# Side-chain swaps in a nanobody against yeast prephenate dehydrogenase

Our target was prephenate dehydrogenase [NADP(+)], or TYR1, from Saccharomyces cerevisiae.

Target sequence: KVIGIIGLGDMGLLYANKFTDAGWGVICCDREEYYDELKEKYASAKFELVKNGHLVSRQSDYIIYSVEASNISKIVATYGPSSKVGTIVGGQTSCKLPEIEAFEKYLPKDCDIITVHSLHGPKVNTEGQPLVIINHRSQYPESFEFVNSVMACLKSKQVYLTYEEHDKITADTQAVTHAAFLSMGSAWAKIKIYPWTLGVNKWYGGLENVKVNISLRIYSNKWHVYAGLAITNPSAHQQILQYATSATELFSLMIDNKEQELTDRLLKAKQFVFGKHTGLLLLD

Starting nanobody, numbered sequentially along the chain: EVQLLESGGGEVQPGGSLRLSCAASGFTFSSYEIHWYRQAPGKQREWVSTITEGGDTDYASSVKGRFTISRDNAKNTLYLQMSSLRAEDTAVYYCAKDTSYGFRRYSEDYWGQGTLVTVKP

A model of the two together, with the target as the first chain:
């Protein structure tokens, strides 16, 4: 069986090298105009480089689209129809809804759809890192087992989710939390007050120190990855909007001196956090 | 915004040398791979060399042994030392922050305007 990889960015390259090192036959492509340079750049690679995604699709039994979520619809529309009968197809995007929609729209109906998301960067050792596997459509009973056997070489911790579960969890853990802290930093910059340096280095106590340190850590990261995730994930848009709406509503209660209503709202939020999600707090 | 500004091109005799520079701004230069590409009149743009954030280098076979890529992260500057120049090295040379592999949309947004190298007697 032959594994196809469409897209040789860092993550696609990581997968190609891991699969060939494990003994799988791998065929790869990127944009056709990059064929000659990539052929030279990867002349010593164990994977086979081909000119375009049609050649990958017509020769592969398992195809992984390693492209950004913002581009996946166009790329699948171009290369998906060239897939063989019964091909397993999936992607690596960090937001699964656009990927699933593209596969359902453009792939031959006899293709299975089993997709993945490595929850780590391409320069991290894959062993022990979370790998989400989403079995969206399996018309052939052996397809899911085959994908699991291919992914075993990563030695990752496999996590099985639906795409809806994945997008909700990813939006909360990667986009919304960062948006909140980035927004606080932006507000500080706008009013030109740096709250921990105004003449007293230790005037904040515990919780404020934690907040400031989290904010500084977020701003020191390579945020272009997080900005990309927030832009391309519709679930992140909805959750960020809800965060902003809730912040505005709480502020309105404060300005209007509605202490009882503010207290009641915060108590309901507390009950939701501790009453329904106690199990999540125990998963450490 | 991302800006890449090439300089150092010019006319040179065969066998001569030139040093190209690329001044970068608008991004964390030290965290990215940076590339040189070139485009001869009437030809497709061709990869020349890459330097990773960790300093590892790679070269197209046509320039290997004659060209040396380097970077100075303190100055946010990329260099291409070219020696033993040949007529076929005549091209506009571009530096690029490589974001186009994996079918990324913004590859052209991260290119400089280029600097012309002409190798003629």
């Amino acid at each position: 069986k032959v594994i196809g990889i469409i897209g040789l960015g860092d993550m696609g390259l990581l997968y190609a090298n891991k699969f060939t090192d494990a003994g799988w036959g791998v065929i790869c492509c990127d944009r056709e105009e990059y064929y000659d340079e990539l052929k030279e750049k990867y002349a010593s690679a164990k994977f086979e480089l081909v000119k375009n995604g049609h050649l990958v699709s017509r020769q592969s039994d398992y195809i992984i689209y390693s492209v950004e979520a913002s581009n996946i619809s166009k790329i699948v529309a171009t290369y998906g129809p060239s897939s063989k009968v019964g091909t397993i197809v999936g992607g690596q995007t960090s937001c699964k809804l656009p990927e699933i929609e593209a596969f359902e729209k453009y792939l031959p109906k006899d293709c299975d759809i089993i997709t993945v998301h490595s929850l780590h960067g391409p320069k991290v050792n894959t062993e022990g890192q979370p790998l989400v596997i989403i079995n969206h459509r399996s018309q052939y009973p052996e397809s899911f087992e085959f994908v699991n056997s291919v992914m075993a070489c990563l030695k990752s911790k496999q996590v099985y989710l639906t795409y809806e579960e994945h997008d909700k969890i990813t939006a909360d853990t990667q986009a919304v939390t960062h948006a909140a802290f980035l927004s606080m930093g932006s507000a500080w910059a706008k009013i030109k007050i740096y709250p921990w340096t105004l003449g007293v280095n230790k005037w904040y106590g515990g919780l404020e120190n934690v907040k400031v340190n989290i904010s500084l850590r977020i701003y020191s990261n390579k945020w272009h990855v997080y900005a990309g995730l927030a832009i391309t994930n519709p679930s992140a848009h909805q959750q960020i909007l809800q965060y902003a709406t809730s912040a505005t509503e709480l502020f309105s209660l404060m300005i209007d001196n509605k202490e009882q209503e503010l207290t009641d709202r915060l108590l309901k939020a507390k009950q939701f956090v501790f009453g329904k999600h106690t199990g999540l707090l125990l998963l450490d | 915004e991302v800006q890449l500004l090439e300089s150092g091109g010019g006319e040179v005799q065969p066998g001569g040398s030139l040093r190209l520079s690329c001044a970068a701004s608008g991004f964390t230069f030290s965290s990215y791979e940076i590339h040189w590409y070139r485009q001869a009149p009437g030809k497709q743009r061709e990869w020349v060399s890459t330097i990773t954030e960790g300093g590892d280098t790679d070269y197209a076979s046509s320039v290997k042994g004659r060209f040396t890529i380097s970077r100075d992260n303190a100055k946010n500057t990329l260099y291409l030392q070219m020696s033993s120049l040949r007529a076929e090295d005549t091209a506009v040379y571009y530096c690029a922050k490589d974001t186009s592999y994996g079918f990324r949309r913004y590859s052209e947004d991260y290119w400089g305007q280029g600097t012309l190298v002409t190798v003629k007697p």

Every structure and binding outcome here was computed, and none was measured.

## 1. Asparagine in place of Ser100

Let's begin in the binder's CDR3 loop, where Ser100 had no contacts we could trust, since the starting design could not be placed reliably. The change was predicted to be neutral for binding. Asn100 rested against target Tyr34 to no evident advantage, so the start remained our working design.

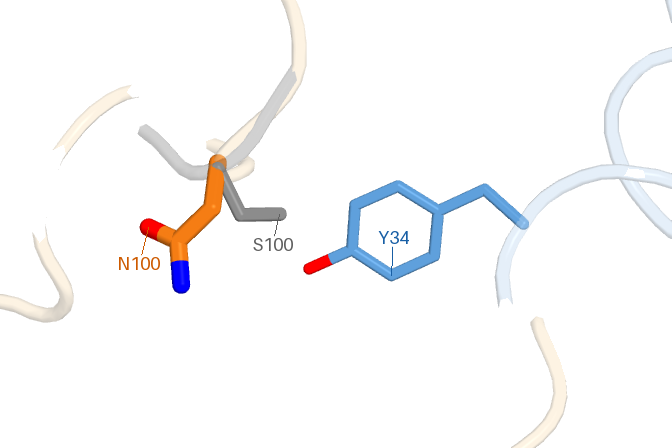
Asparagine in place of Ser100 near target Tyr34, with the old side chain gray, the new one orange and the target blue. Dashes in these pictures mark polar contacts in a single prediction; the discussion ignores those that don't recur across predictions.

## 2. Threonine in place of Ser100

This mutant added a methyl branch to the same serine. The computed call was weaker binding than the working design. Its placement was uncertain too, leaving no contacts to explain the result.

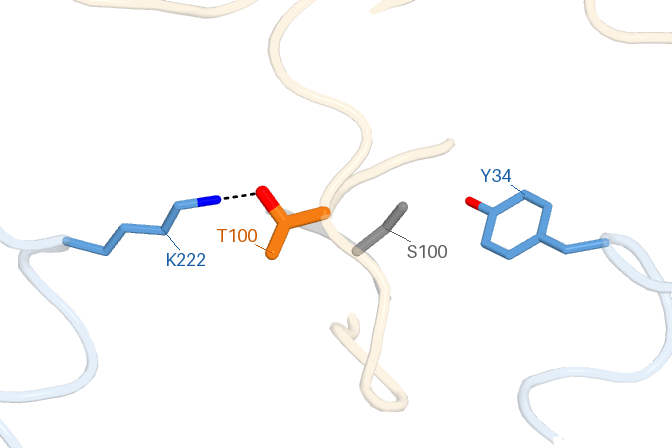
Threonine in place of Ser100, with target Tyr34 and Lys222.

## 3. Glycine in place of Ser100

What about removing the serine side chain altogether? In sum, a predicted improvement. The binder now settled into a definite position, with Gly100 grazing target Asp30, Arg31 and Tyr34. Glycine's small size or backbone freedom may have let its neighbors seat themselves. This became the working design.

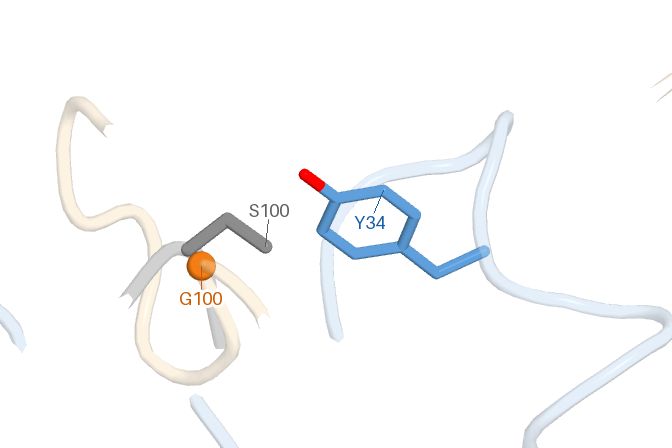
Glycine in place of Ser100, with target Tyr34.

## 4. Histidine in place of Tyr101, tyrosine in place of Arg105

In CDR3, Tyr101 had lain against the target's helical Tyr34, Glu37 and Leu38, hydrogen bonding to Glu37, while Arg105 brushed target Arg31 and Asn71. The mutant was expected to bind less avidly than the working design. It had no dependable pose. Perhaps histidine was too short to replace tyrosine, but either swap could have been responsible.

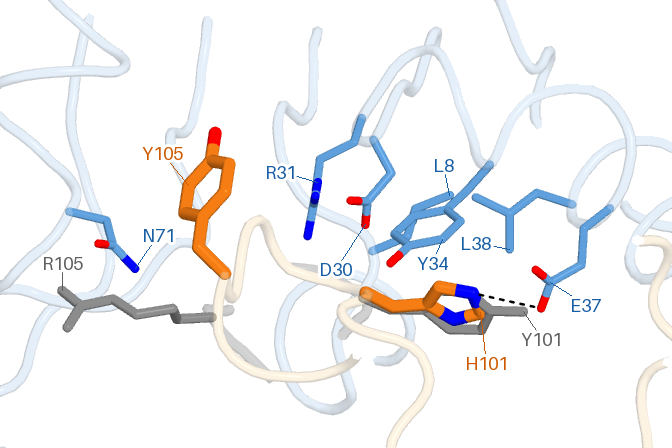
Histidine in place of Tyr101 and tyrosine in place of Arg105, with target residues including Arg31, Tyr34, Glu37 and Asn71.

## 5. Phenylalanine in place of Asp58, tryptophan in place of Phe103

Asp58, in CDR2, had no steady partner. Phe103, in CDR3, occupied a largely hydrophobic target pocket formed by Ile6, Gly7, Asp30, Arg31, Val67, Ile75 and Tyr79, its backbone hydrogen bonding to Arg31 and Asn71. The model said the swaps left the interface about as strong, and neither was kept.

Trp103 used the same pocket without the Arg31 bond, and Phe58 met target Glu40 and Lys41. The binder shifted, gaining salt bridges to those two residues while losing the one from its Arg45 to target Glu37. Gains and losses may have cancelled.

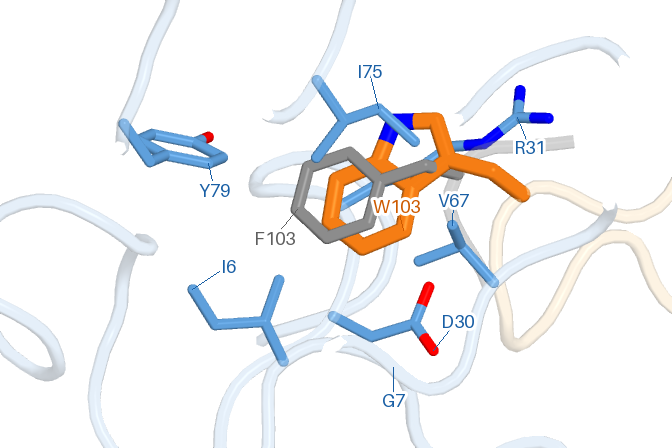
Tryptophan in place of Phe103, with target residues including Ile6, Val67, Ile75 and Tyr79.

## 6. Tyrosine in place of Phe103, aspartate in place of Arg105

So we still had Phe103 in the pocket and Arg105 skimming target Arg31 and Asn71. This mutant was marked as probably a far better binder in the prediction, and became the working design.

Tyr103 kept the ring's contacts and added a hydrogen bond to the backbone of target Asp30. Asp105 hydrogen bonded to target Asn71 and, through its backbone, to Glu68, while binder Gly102 gained a backbone-to-backbone bond with Glu68. Together these plausibly fastened the loop, though we cannot divide the credit.

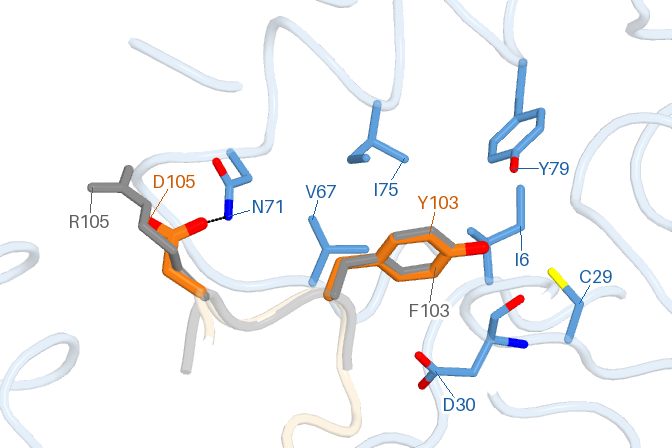
Tyrosine in place of Phe103 and aspartate in place of Arg105, with target residues including Asp30, Val67 and Asn71.

## 7. Alanine in place of Tyr101

This swap removed the ring lying along the target helix and the hydroxyl beside its Glu37. The change was predicted to hurt binding badly. No reliable pose remained, which suggests that this tyrosine was an anchor.

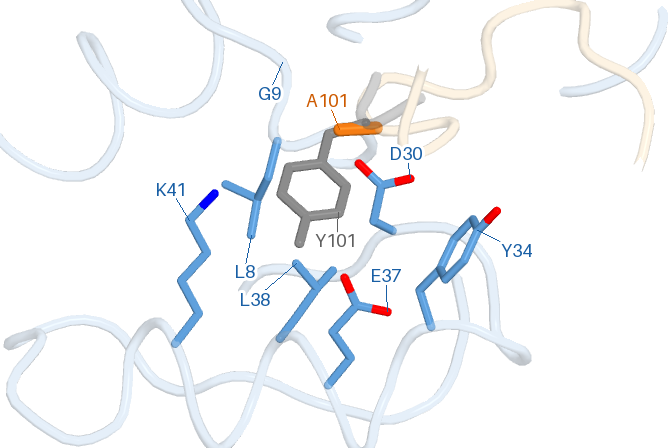
Alanine in place of Tyr101, with target residues including Tyr34, Glu37 and Leu38.

## 8. Asparagine in place of Gly100, phenylalanine in place of Tyr103

Gly100 had made only glancing contacts, while Tyr103 bonded to target Asp30. The computed call was much weaker binding than the working design.

Asn100 hydrogen bonded to target Tyr34, and Phe103 stayed in the pocket without the Asp30 bond. Binder Glu108 gained a salt bridge to target Lys222, but binder Arg45 and Gly102 lost their links to target Glu37 and Glu68, respectively. The new contacts apparently could not compensate.

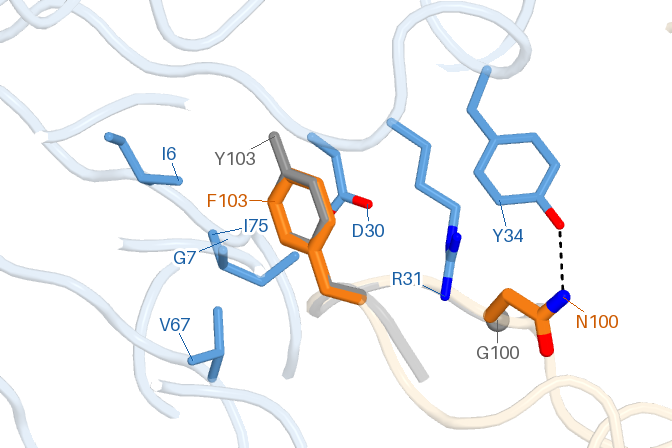
Asparagine in place of Gly100 and phenylalanine in place of Tyr103, with target residues including Asp30, Tyr34 and Val67.

## 9. Alanine in place of Thr50, phenylalanine in place of Tyr103

Thr50, in CDR2, had only just reached target Lys41, and Tyr103 had offered its hydroxyl to the pocket. Our summary here was a large predicted setback. The binder could not be placed with confidence, so contacts gave no explanation.

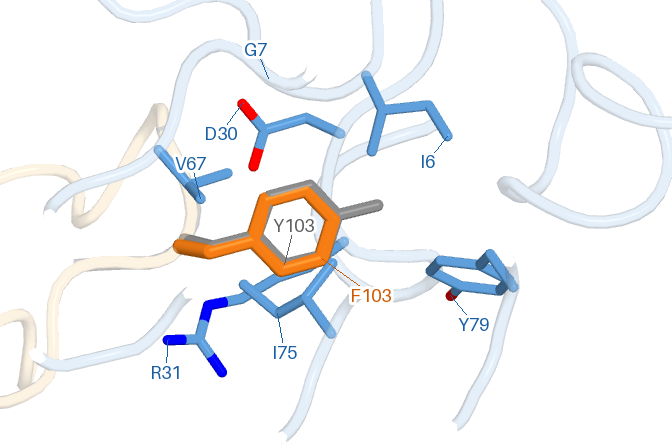
Phenylalanine in place of Tyr103, with target residues including Ile6, Asp30 and Tyr79.

## 10. Glycine in place of Tyr32, phenylalanine in place of Tyr103

Both binder tyrosines had hydrogen bonded to the target's backbone, Tyr32 of CDR1 at Ser220 and Tyr103 at Asp30. The mutant was expected to bind far less avidly than the working design, and had no trustworthy pose. Each return to Phe103 had now fared poorly, hinting that the hydroxyl mattered, but another swap always came along.

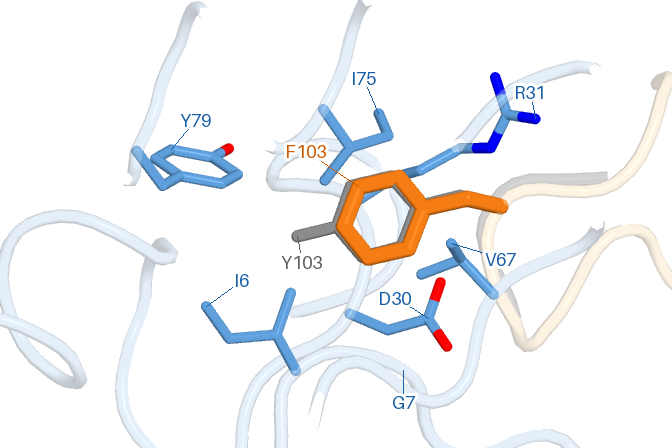
Phenylalanine in place of Tyr103, with target residues including Gly7, Asp30 and Ile75.

## 11. Glutamine in place of Asp58

Back in CDR2, Asp58 had been making faint contact with target Lys41. The model said this swap strengthened the interface. Gln58 hydrogen bonded to that lysine's backbone, probably because its longer, neutral side chain could donate a bond where aspartate could not. It joined the working design.

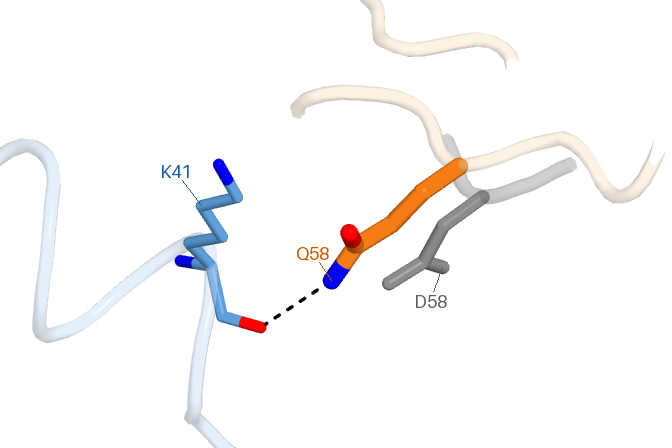
Glutamine in place of Asp58, with target Lys41.

## 12. Valine in place of Tyr101, tryptophan in place of Gly102

Tyr101 had held the target helix, and the backbone of Gly102 had bonded to target Asp30 and Glu68. The prediction flagged this as probably a much worse binder. No convincing pose emerged. Losing the tyrosine ring, crowding the glycine's position, or both could account for that.

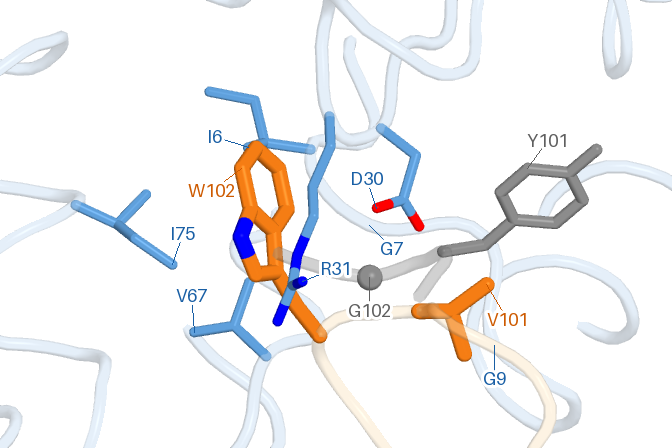
Valine in place of Tyr101 and tryptophan in place of Gly102, with target residues including Gly7, Gly9 and Asp30.

## 13. Threonine in place of Tyr103

Here the pocket's tyrosine gave way to a short side chain that also carried a hydroxyl. The change was predicted to hurt binding severely. The pose became uncertain, and presumably threonine could neither fill the pocket nor reach as deep.

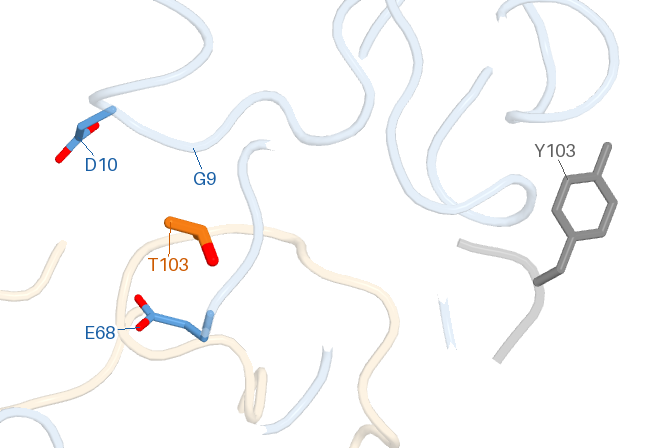
Threonine in place of Tyr103, with the old binder laid onto the new pose, beside target Gly9, Asp10 and Glu68.

## 14. Glutamine in place of Tyr103

This time a flexible amide replaced the same ring. The computed call was binding greatly weakened relative to the working design.

Gln103 still bonded to the backbone of target Asp30 and touched Ile6, Val67 and Ile75, but lost the remaining packing, including Tyr79. Binder Ser61, Gly102 and Asp105 also lost hydrogen bonds, though new contacts formed elsewhere. It seems the Asp30 bond was insufficient without an aromatic ring.

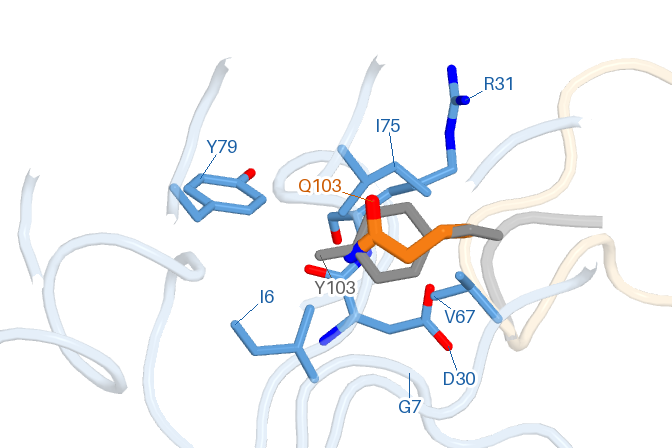
Glutamine in place of Tyr103, with target residues including Ile6, Asp30, Val67 and Tyr79.

## What this target wants from a binder

The best design was mutant 11, carrying Gln58, Gly100, Tyr103 and Asp105. It was predicted to bind far better than the start, with a confidently modelled interface.

Final sequence: EVQLLESGGGEVQPGGSLRLSCAASGFTFSSYEIHWYRQAPGKQREWVSTITEGGDTQYASSVKGRFTISRDNAKNTLYLQMSSLRAEDTAVYYCAKDTGYGYRDYSEDYWGQGTLVTVKP

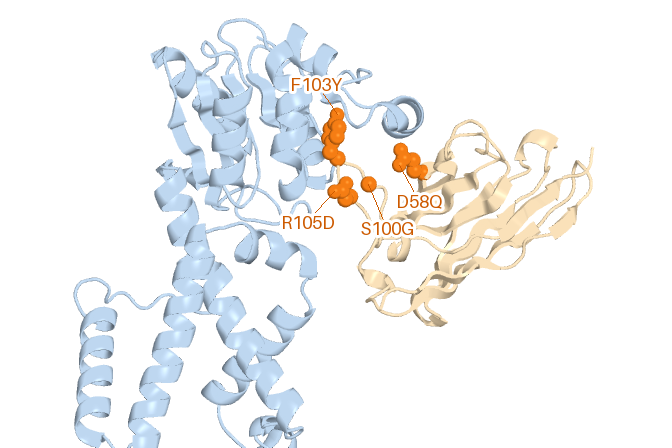
The whole final complex, with the target pale blue, the binder pale orange and side chains that differ from the start as orange spheres.

So what should you take away? The predictions favored two aromatic anchors in CDR3: Tyr101 against the target helix at Glu37, and Tyr103 filling the pocket while bonding to target Asp30. Around them, they favored glycine at 100 and, with less direct evidence, glycine at 102 and aspartate at 105.

Outside that loop, they favored glutamine at 58 reaching the backbone of target Lys41, while framework Tyr37, Arg45, Trp47 and Ser61, never varied, lined the same target helix. They argued against small or nonaromatic side chains at either anchor and against threonine at 100. More tentatively, they disfavored bulk at 102 and loss of the hydroxyl at 103.